Side-chain replacements in a minibinder against a bacterial response regulatory domain

The target was a bacterial protein containing a response regulatory domain, and the sequence used may represent only that domain. The binding site was a surface formed by helices, a short stretch of strand and the neighbouring loops.

Target sequence: MERPLLLVEDSDPDAEALVRVARKLPLSVPVVRVPDGESALDYLFQRGAYVGAPRPMLVLLDLNLPGIGGQEVLALLKADPVLRTLPIIIFSNSTEARDVSSAYSGGANSYLFKPGDAVGLQEAARALECFWFNAARLPGLEEPRG

Starting binder sequence: SREERLLRVAREVIKIAKERGDPHGFLANLFYIYLNLRGSPEARKELVSLVFEAFPDEKEFVDQFRRLVEKYQ

Computed backbone of the complex, before any changes:
């Protein structure tokens, strides 16, 4: 019953890339993927097929989802008194400052560009690891000496 | 250029971090921008300067950011 990383992504190639990023985390964290906003809400609010699903420790959220968009998913999570503490990383193809600002205004905990190649995949994995240790560690943030 | 866009993103992130008084919450994003500037030592230097100038009294945050960028130069 490990708390998973929840990946919300409708694109199979993008989901495969992000799963590879997530599995580079030092902890063997299960990854649960859902393909759209409705499924993400069902998982997070434990509805339908996801009754009894473990609450994720981290959400990777694509804003461009079919049906209920990622910004609405984010808003609904942050409006809930229990789920609003859940760490959310936005993954997006946009490098526009206004999109980053909009995501943080909506309650995102971080904003990462989707990786476009093998170097980008390694960089995204390093950034996700940084977020993981900074967000998921108990009080007192400490990094190994490099 | 891509470097100019990424530096604009970094400035926006720093602005938000300052408004919230929470630079630690933005460490991963600023580090990711640094990584994405791998082809431009000049842009990386500018980013590092922006971060250090913005948070002069945030010793733990500055030390963490410095260690990350030094490791991945």
């Amino acid at each position: 019953m490990e708390r998973p990383l929840l990946l919300v992504e409708d694109s199979d190639p993008d989901a495969e890339a992000l799963v590879r990023v997530a599995r580079k985390l030092p902890l063997s964290v299960p990854v649960v993927r859902v393909p759209d906003g409705e499924s993400a809400l069902d998982y997070l609010f434990q509805r339908g097929a996801y009754v009894g699903a473990p609450r994720p420790m981290l959400v990777l959220l694509d804003l461009n989802l079919p049906g209920i968009g990622g910004q609405e998913v984010l808003a609904l999570l942050k409006a809930d008194p229990v789920l609003r503490t859940l760490p959310i990383i936005i993954f997006s193809n946009s490098t526009e400052a206004r999109d980053v600002s909009s995501a943080y205004s909506g309650g995102a905990n971080s904003y990462l560009f989707k990786p476009g190649d093998a170097v980008g995949l390694q960089e995204a994995a390093r950034a996700l690891e940084c977020f993981w240790f900074n967000a998921a560690r108990l009080p007192g943030l400490e990094e190994p000496r490099g | 250029s891509r470097e100019e866009r990424l530096l604009r993103v970094a400035r926006e992130v720093i602005k938000i971090a300052k408004e919230r008084g929470d630079p630690h919450g933005f460490l991963a994003n600023l580090f990711y921008i640094y990584l994405n500037l791998r082809g431009s030592p000049e842009a990386r230097k500018e980013l590092v300067s922006l971060v250090f100038e913005a948070f002069p009294d945030e010793k733990e945050f500055v030390d963490q950011f410095r260690r990350l960028v030094e490791k991945y130069q």

All structures and effects described here are predictions from a structural model, plausible but not checked by experiment.

The binder had 73 residues, so every higher residue number below belongs to the target. At the start, its first helix lay against the target from T95 to Y104, while its second helix crossed the strand around F113 and the helix carrying E123, R126 and C130. Each design was made from the running best and compared with it.

The first design replaced N with M at position 36, in the second helix, and predicted affinity decreased sharply. N36 had only grazed target F113 and E123, whereas methionine rested against the F113 ring. Elsewhere, binder R5 lost its hydrogen bond to T95, and I16 lost contact with S101. The larger side chain may have unsettled the first helix in this setting. The starting design remained the running best.

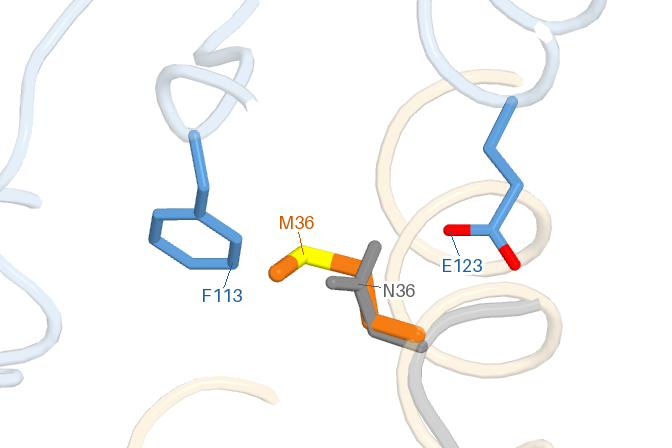
N to M at position 36 beside target F113 and E123, with the old side chain in gray, the new one in orange and target residues in blue. Only one of the repeated predictions is pictured each time, with dashes for its possible hydrogen bonds; only those that persist from model to model count as bonds in the text.

R to L at position 20, in the first helix, was combined with R to I at position 38, in a loop. Predicted affinity was much lower, and neither was kept. R20 had hydrogen bonded to the backbone of target Y104, while R38 had lain against V119 and formed a salt bridge with E123. The variant could not be placed reliably on the target. Hydrophobic side chains can make neither polar interaction, a likely cause, although the two effects were not separated.

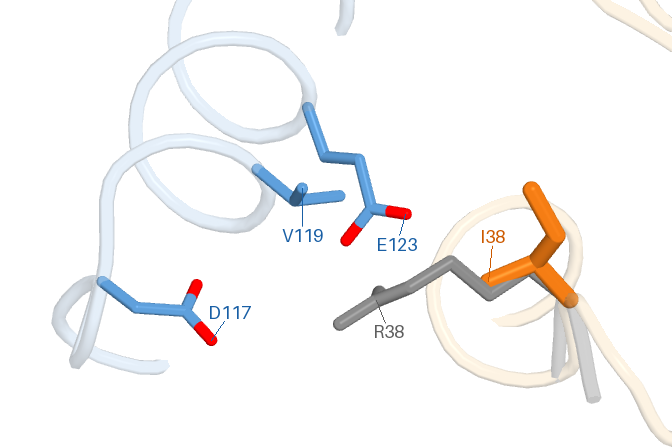
R to I at position 38, with the variant laid onto the earlier pose near target D117, V119 and E123.

The next design carried V to A at position 9, Y to N at position 32 and N to M at position 36. Predicted affinity increased, making it the running best. In the first helix, V9 had rested on target A97 and V100, which alanine only brushed. In the second, N32 kept the tyrosine's hydrogen bond to the F113 backbone and its contacts with L112 and A127, but gave up E123 and A124. M36 again met F113, and new contacts formed from binder N29 to Y111, F31 to A127 and I33 to F113. Since M36 alone had been harmful, the smaller residues at 9 and 32 may have let the binder settle in a way that accommodated it.

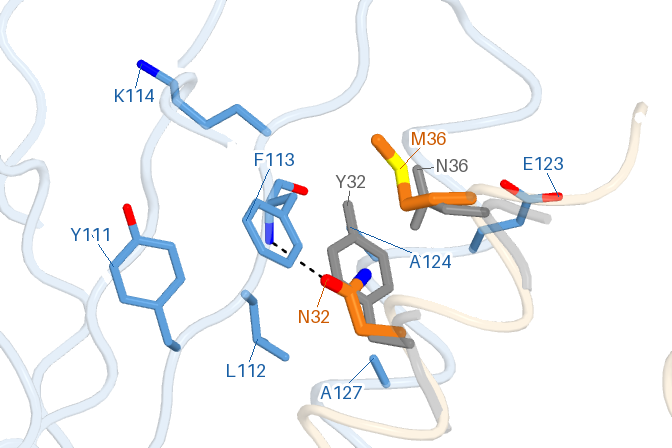
Y to N at position 32 and N to M at position 36, with target residues including L112, F113, E123 and A127.

A to E at position 9, F to I at position 31 and N to D at position 32 together lowered predicted affinity greatly and were discarded. No dependable binding arrangement emerged. A9 had sat close to target V100 and F113, F31 against R126, A127 and C130, and N32 against L112 and the F113 backbone. Burying carboxylates in these largely nonpolar surroundings was probably costly, though the branched isoleucine may also have contributed.

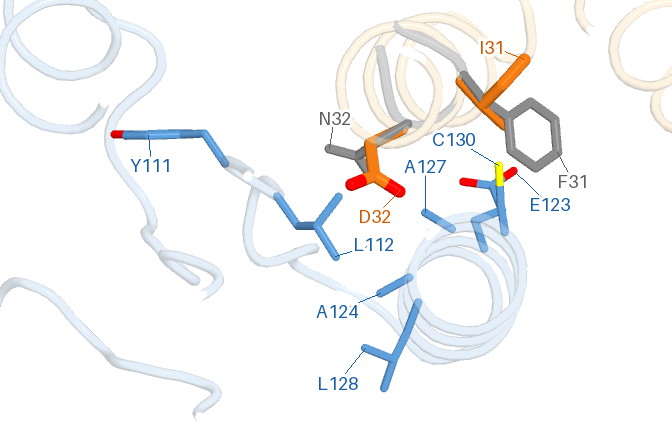
N to D at position 32 and F to I at position 31, laid onto the earlier pose near target L112, A127 and C130.

With F to L at position 31 alone, predicted affinity was higher, and the replacement was carried forward. Phenylalanine had reached from the second helix to target R126, A127 and C130, while leucine retained only C130. Binder L35 gained contact with R126, and R38 lost a salt bridge to D117 and its packing against E123. A smaller hydrophobic side chain apparently fitted this target helix better, even at the expense of some contacts.

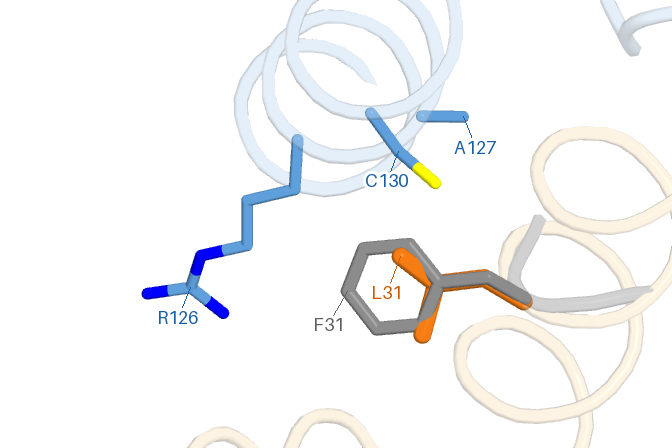
F to L at position 31 beside target R126, A127 and C130.

Replacing H with P at position 24 increased predicted affinity and gave a new running best. Both residues made only glancing contact with target N134, so the contacts did not explain the gain. The position lay at the beginning of the second helix, where proline is often well tolerated and may have steadied the backbone.

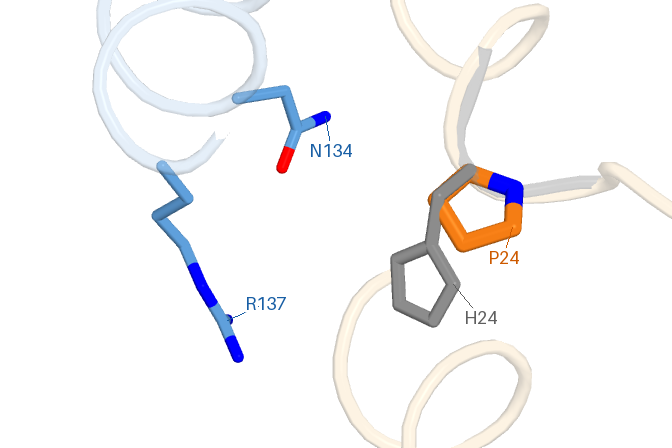
H to P at position 24 near target N134 and R137.

R to E at position 5 was paired with M to L at position 36. Predicted affinity decreased, and the running best stood. In the first helix, glutamate lost the hydrogen bond that arginine had made to target T95, while leucine lay against F113 as methionine had. Binder A9 and E12 picked up contacts, but L6 parted from T95 and N32 from A127. This suggested a shift in seating that could not be assigned to either replacement.

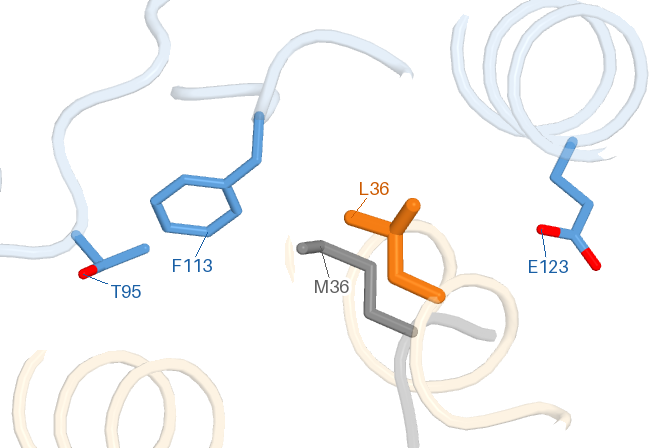
M to L at position 36 with target T95, F113 and E123.

For F to K at position 26 with K to P at position 59, predicted affinity was lower, and both were dropped. Lysine preserved the second helix's contact with target Y104, and binder G25 even gained a backbone hydrogen bond to S110. Position 59 had no lasting target contact in either form. Lysine may have been a poorer partner for the tyrosine ring, or proline may have disturbed the fourth helix.

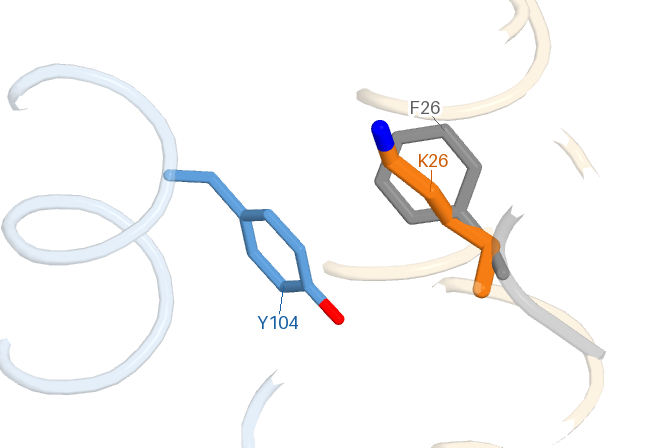
F to K at position 26 beside target Y104.

R to E at position 67, in the fourth helix, left predicted affinity about the same and was not retained. Neither side chain engaged the target consistently, which probably explains why reversing the charge mattered so little.

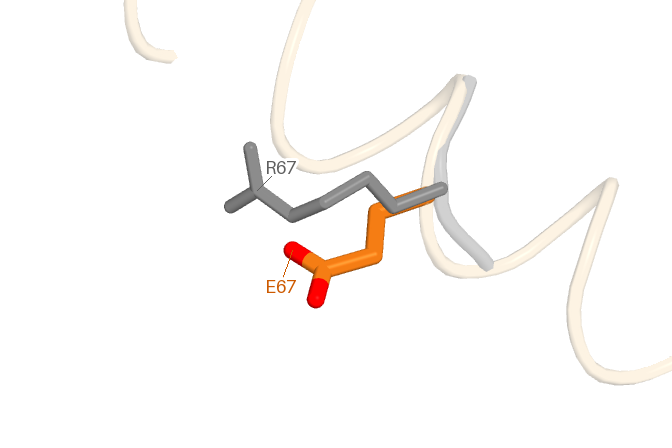
R to E at position 67, with no target residue close enough to be drawn.

Another design combined R to A at position 8, L to I at position 35 and R to K at position 38. Predicted affinity fell steeply, leaving the running best unchanged. Position 8 only skimmed target A97 before and after. L35 had covered E123 and R126, but isoleucine reached only E123, and lysine reproduced neither the arginine's salt bridge to E123 nor its contact with V119. Binder M36 gained contacts with K114 and P115, while A28 lost C130 and N32 lost A127. Although chemically conservative, the replacements at 35 and 38 may have loosened the hold along the target helix.

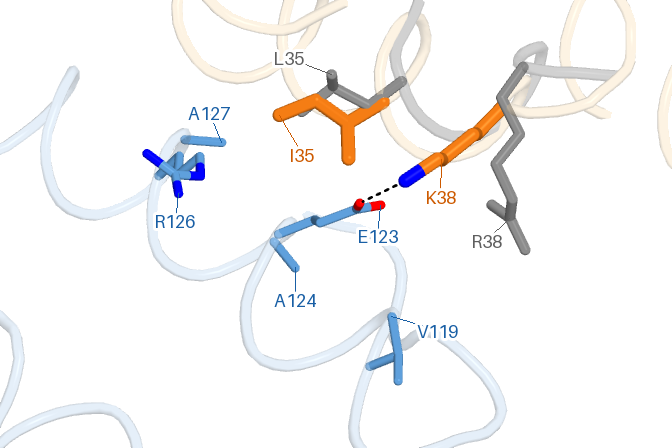
L to I at position 35 and R to K at position 38, with target residues including V119, E123 and R126.

R to Y at position 5 and E to D at position 12, both in the first helix, gave a much lower predicted affinity and were set aside. Tyrosine lost the hydrogen bond to target T95. Aspartate, one carbon shorter than glutamate, lost the one to S101, perhaps for lack of reach. Binder L6 also withdrew from T95, and N32 no longer nestled against F113 and A127, so the disturbance seemed to extend to the second helix.

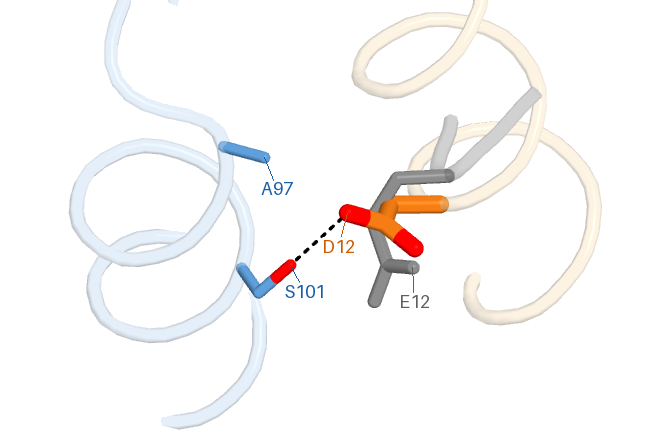
E to D at position 12 beside target A97 and S101.

After D to G at position 57, predicted affinity was essentially unchanged, and the running best kept its aspartate. This loop position made no persistent contact with the target as either residue.

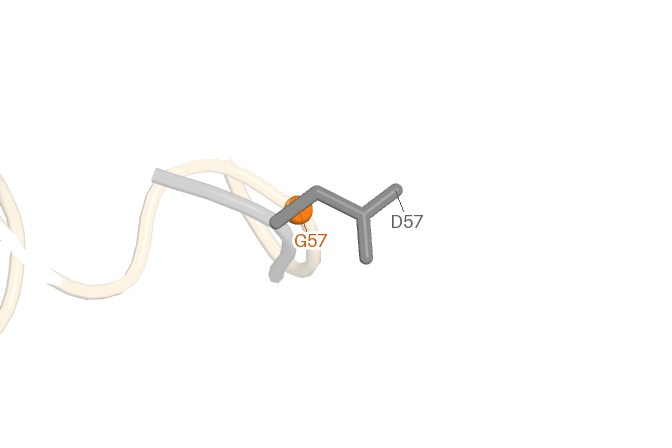
D to G at position 57, with no target residue within drawing distance.

N to T at position 29, in the second helix, caused a large decrease in predicted affinity and was rejected. Asparagine had hydrogen bonded to target Y104 and the Y111 backbone while also fitting against Y111. Threonine kept both bonds and added one to S110, but lost that close fit. Binder R5 also lost its bond to T95, and L35 its contact with R126. The shape of asparagine probably mattered more here than an extra hydrogen bond from a shorter, branched side chain.

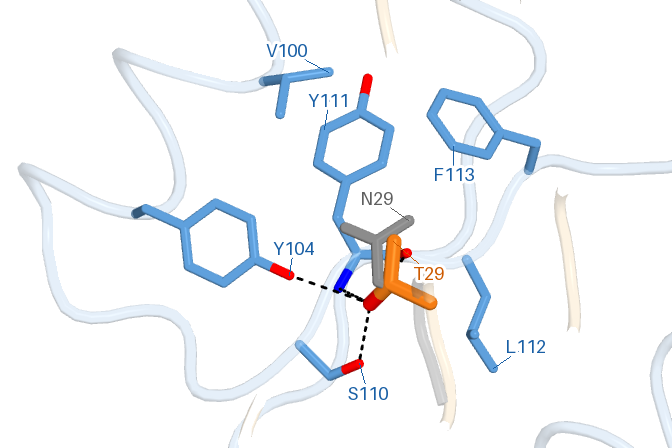
N to T at position 29, with target residues including Y104, S110 and Y111.

G to A at position 25 came with M to K at position 36, both in the second helix. Predicted affinity increased, and this design became the running best. Position 25 stayed at the fringe of target N109, lysine lay against F113 as methionine had, and binder R5 lost its bond to T95, so the contacts offered no clear explanation. Alanine may have stabilized the helix, or lysine may have suited a partly exposed spot, with its carbon chain on the ring and its charge in water.

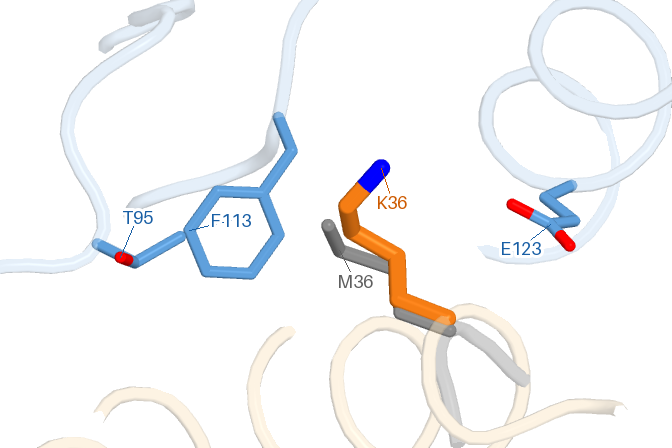
M to K at position 36 with target T95, F113 and E123.

With A to E at position 28 and K to R at position 36, predicted affinity was far lower, and neither was adopted. A28 had tucked against target C130 and F131. Glutamate reached L112 and F131 and hydrogen bonded to S110 and W132, while arginine kept F113 and added a bond to the K114 backbone. However, binder N32 lost A127 and L35 lost R126. Forcing a larger, charged residue into a hydrophobic recess plausibly cost more than the new bonds returned, although arginine was not tested alone.

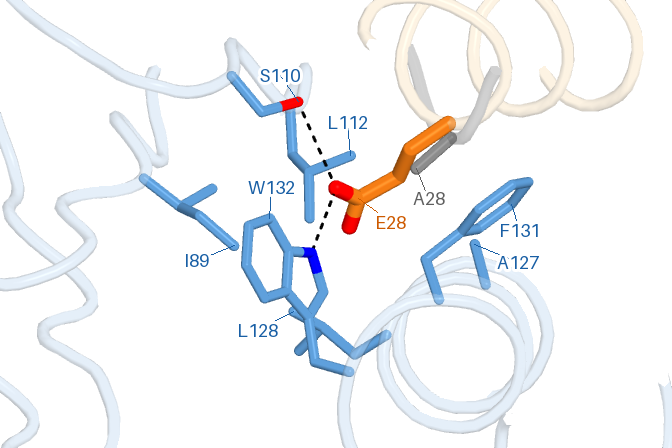
A to E at position 28, with target residues including S110, L112, F131 and W132.

E to S at position 12, K to I at position 36 and Y to D at position 72 decreased predicted affinity greatly, and the running best stood. Serine still hydrogen bonded to target S101 but lacked glutamate's packing against A97 and S101. Isoleucine stayed on F113. In the fourth helix, aspartate traded tyrosine's packing against R126 for a salt bridge, and binder R5 regained its bond to T95. The lost packing may have outweighed these polar gains, but no single replacement could be blamed.

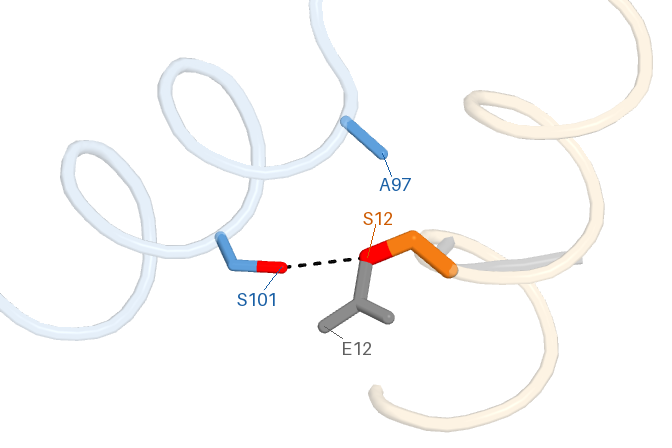
E to S at position 12 beside target A97 and S101.

The best design overall carried V to A at position 9, H to P at position 24, G to A at position 25, F to L at position 31, Y to N at position 32 and N to K at position 36. Its predicted affinity was much higher than that of the starting design, and its interface was modelled with confidence.

Final binder sequence: SREERLLRAAREVIKIAKERGDPPAFLANLLNIYLKLRGSPEARKELVSLVFEAFPDEKEFVDQFRRLVEKYQ

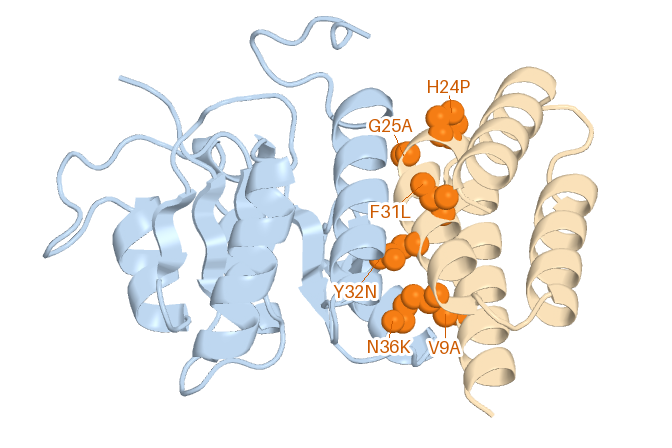
The whole final complex, with the target in pale blue, the binder in pale orange and side chains that differ from the start as orange spheres.

Against this target, the predictions favored an interface centred on the binder's second helix. Asparagines at 29 and 32 hydrogen bonded to the target strand's backbone at Y111 and F113. A small A28 and leucines at 27, 31 and 35 covered the target helix from E123 to F131, while F26 met Y104 and I33 and K36 met F113. Around this core, the favored designs kept long polar side chains, with E12 reaching S101, R20 the Y104 backbone and R38 E123, along with the ring of Y72 against R126. They also had a small residue at 9, and proline and alanine at 24 and 25. The bond from binder R5 to T95 appeared dispensable, and the replacements at 57 and 67 made little difference.

The predictions disfavored threonine at 29, and methionine at 36 while V9 and Y32 were present. Evidence from combined replacements also argued against acidic residues at 9, 28 and 32, isoleucine at 31 or 35, a shorter side chain at 12, and loss of the arginines at 20 and 38 or the rings at 26 and 72. Added hydrogen bonds or salt bridges did not raise predicted affinity in designs that gave up close packing to make them.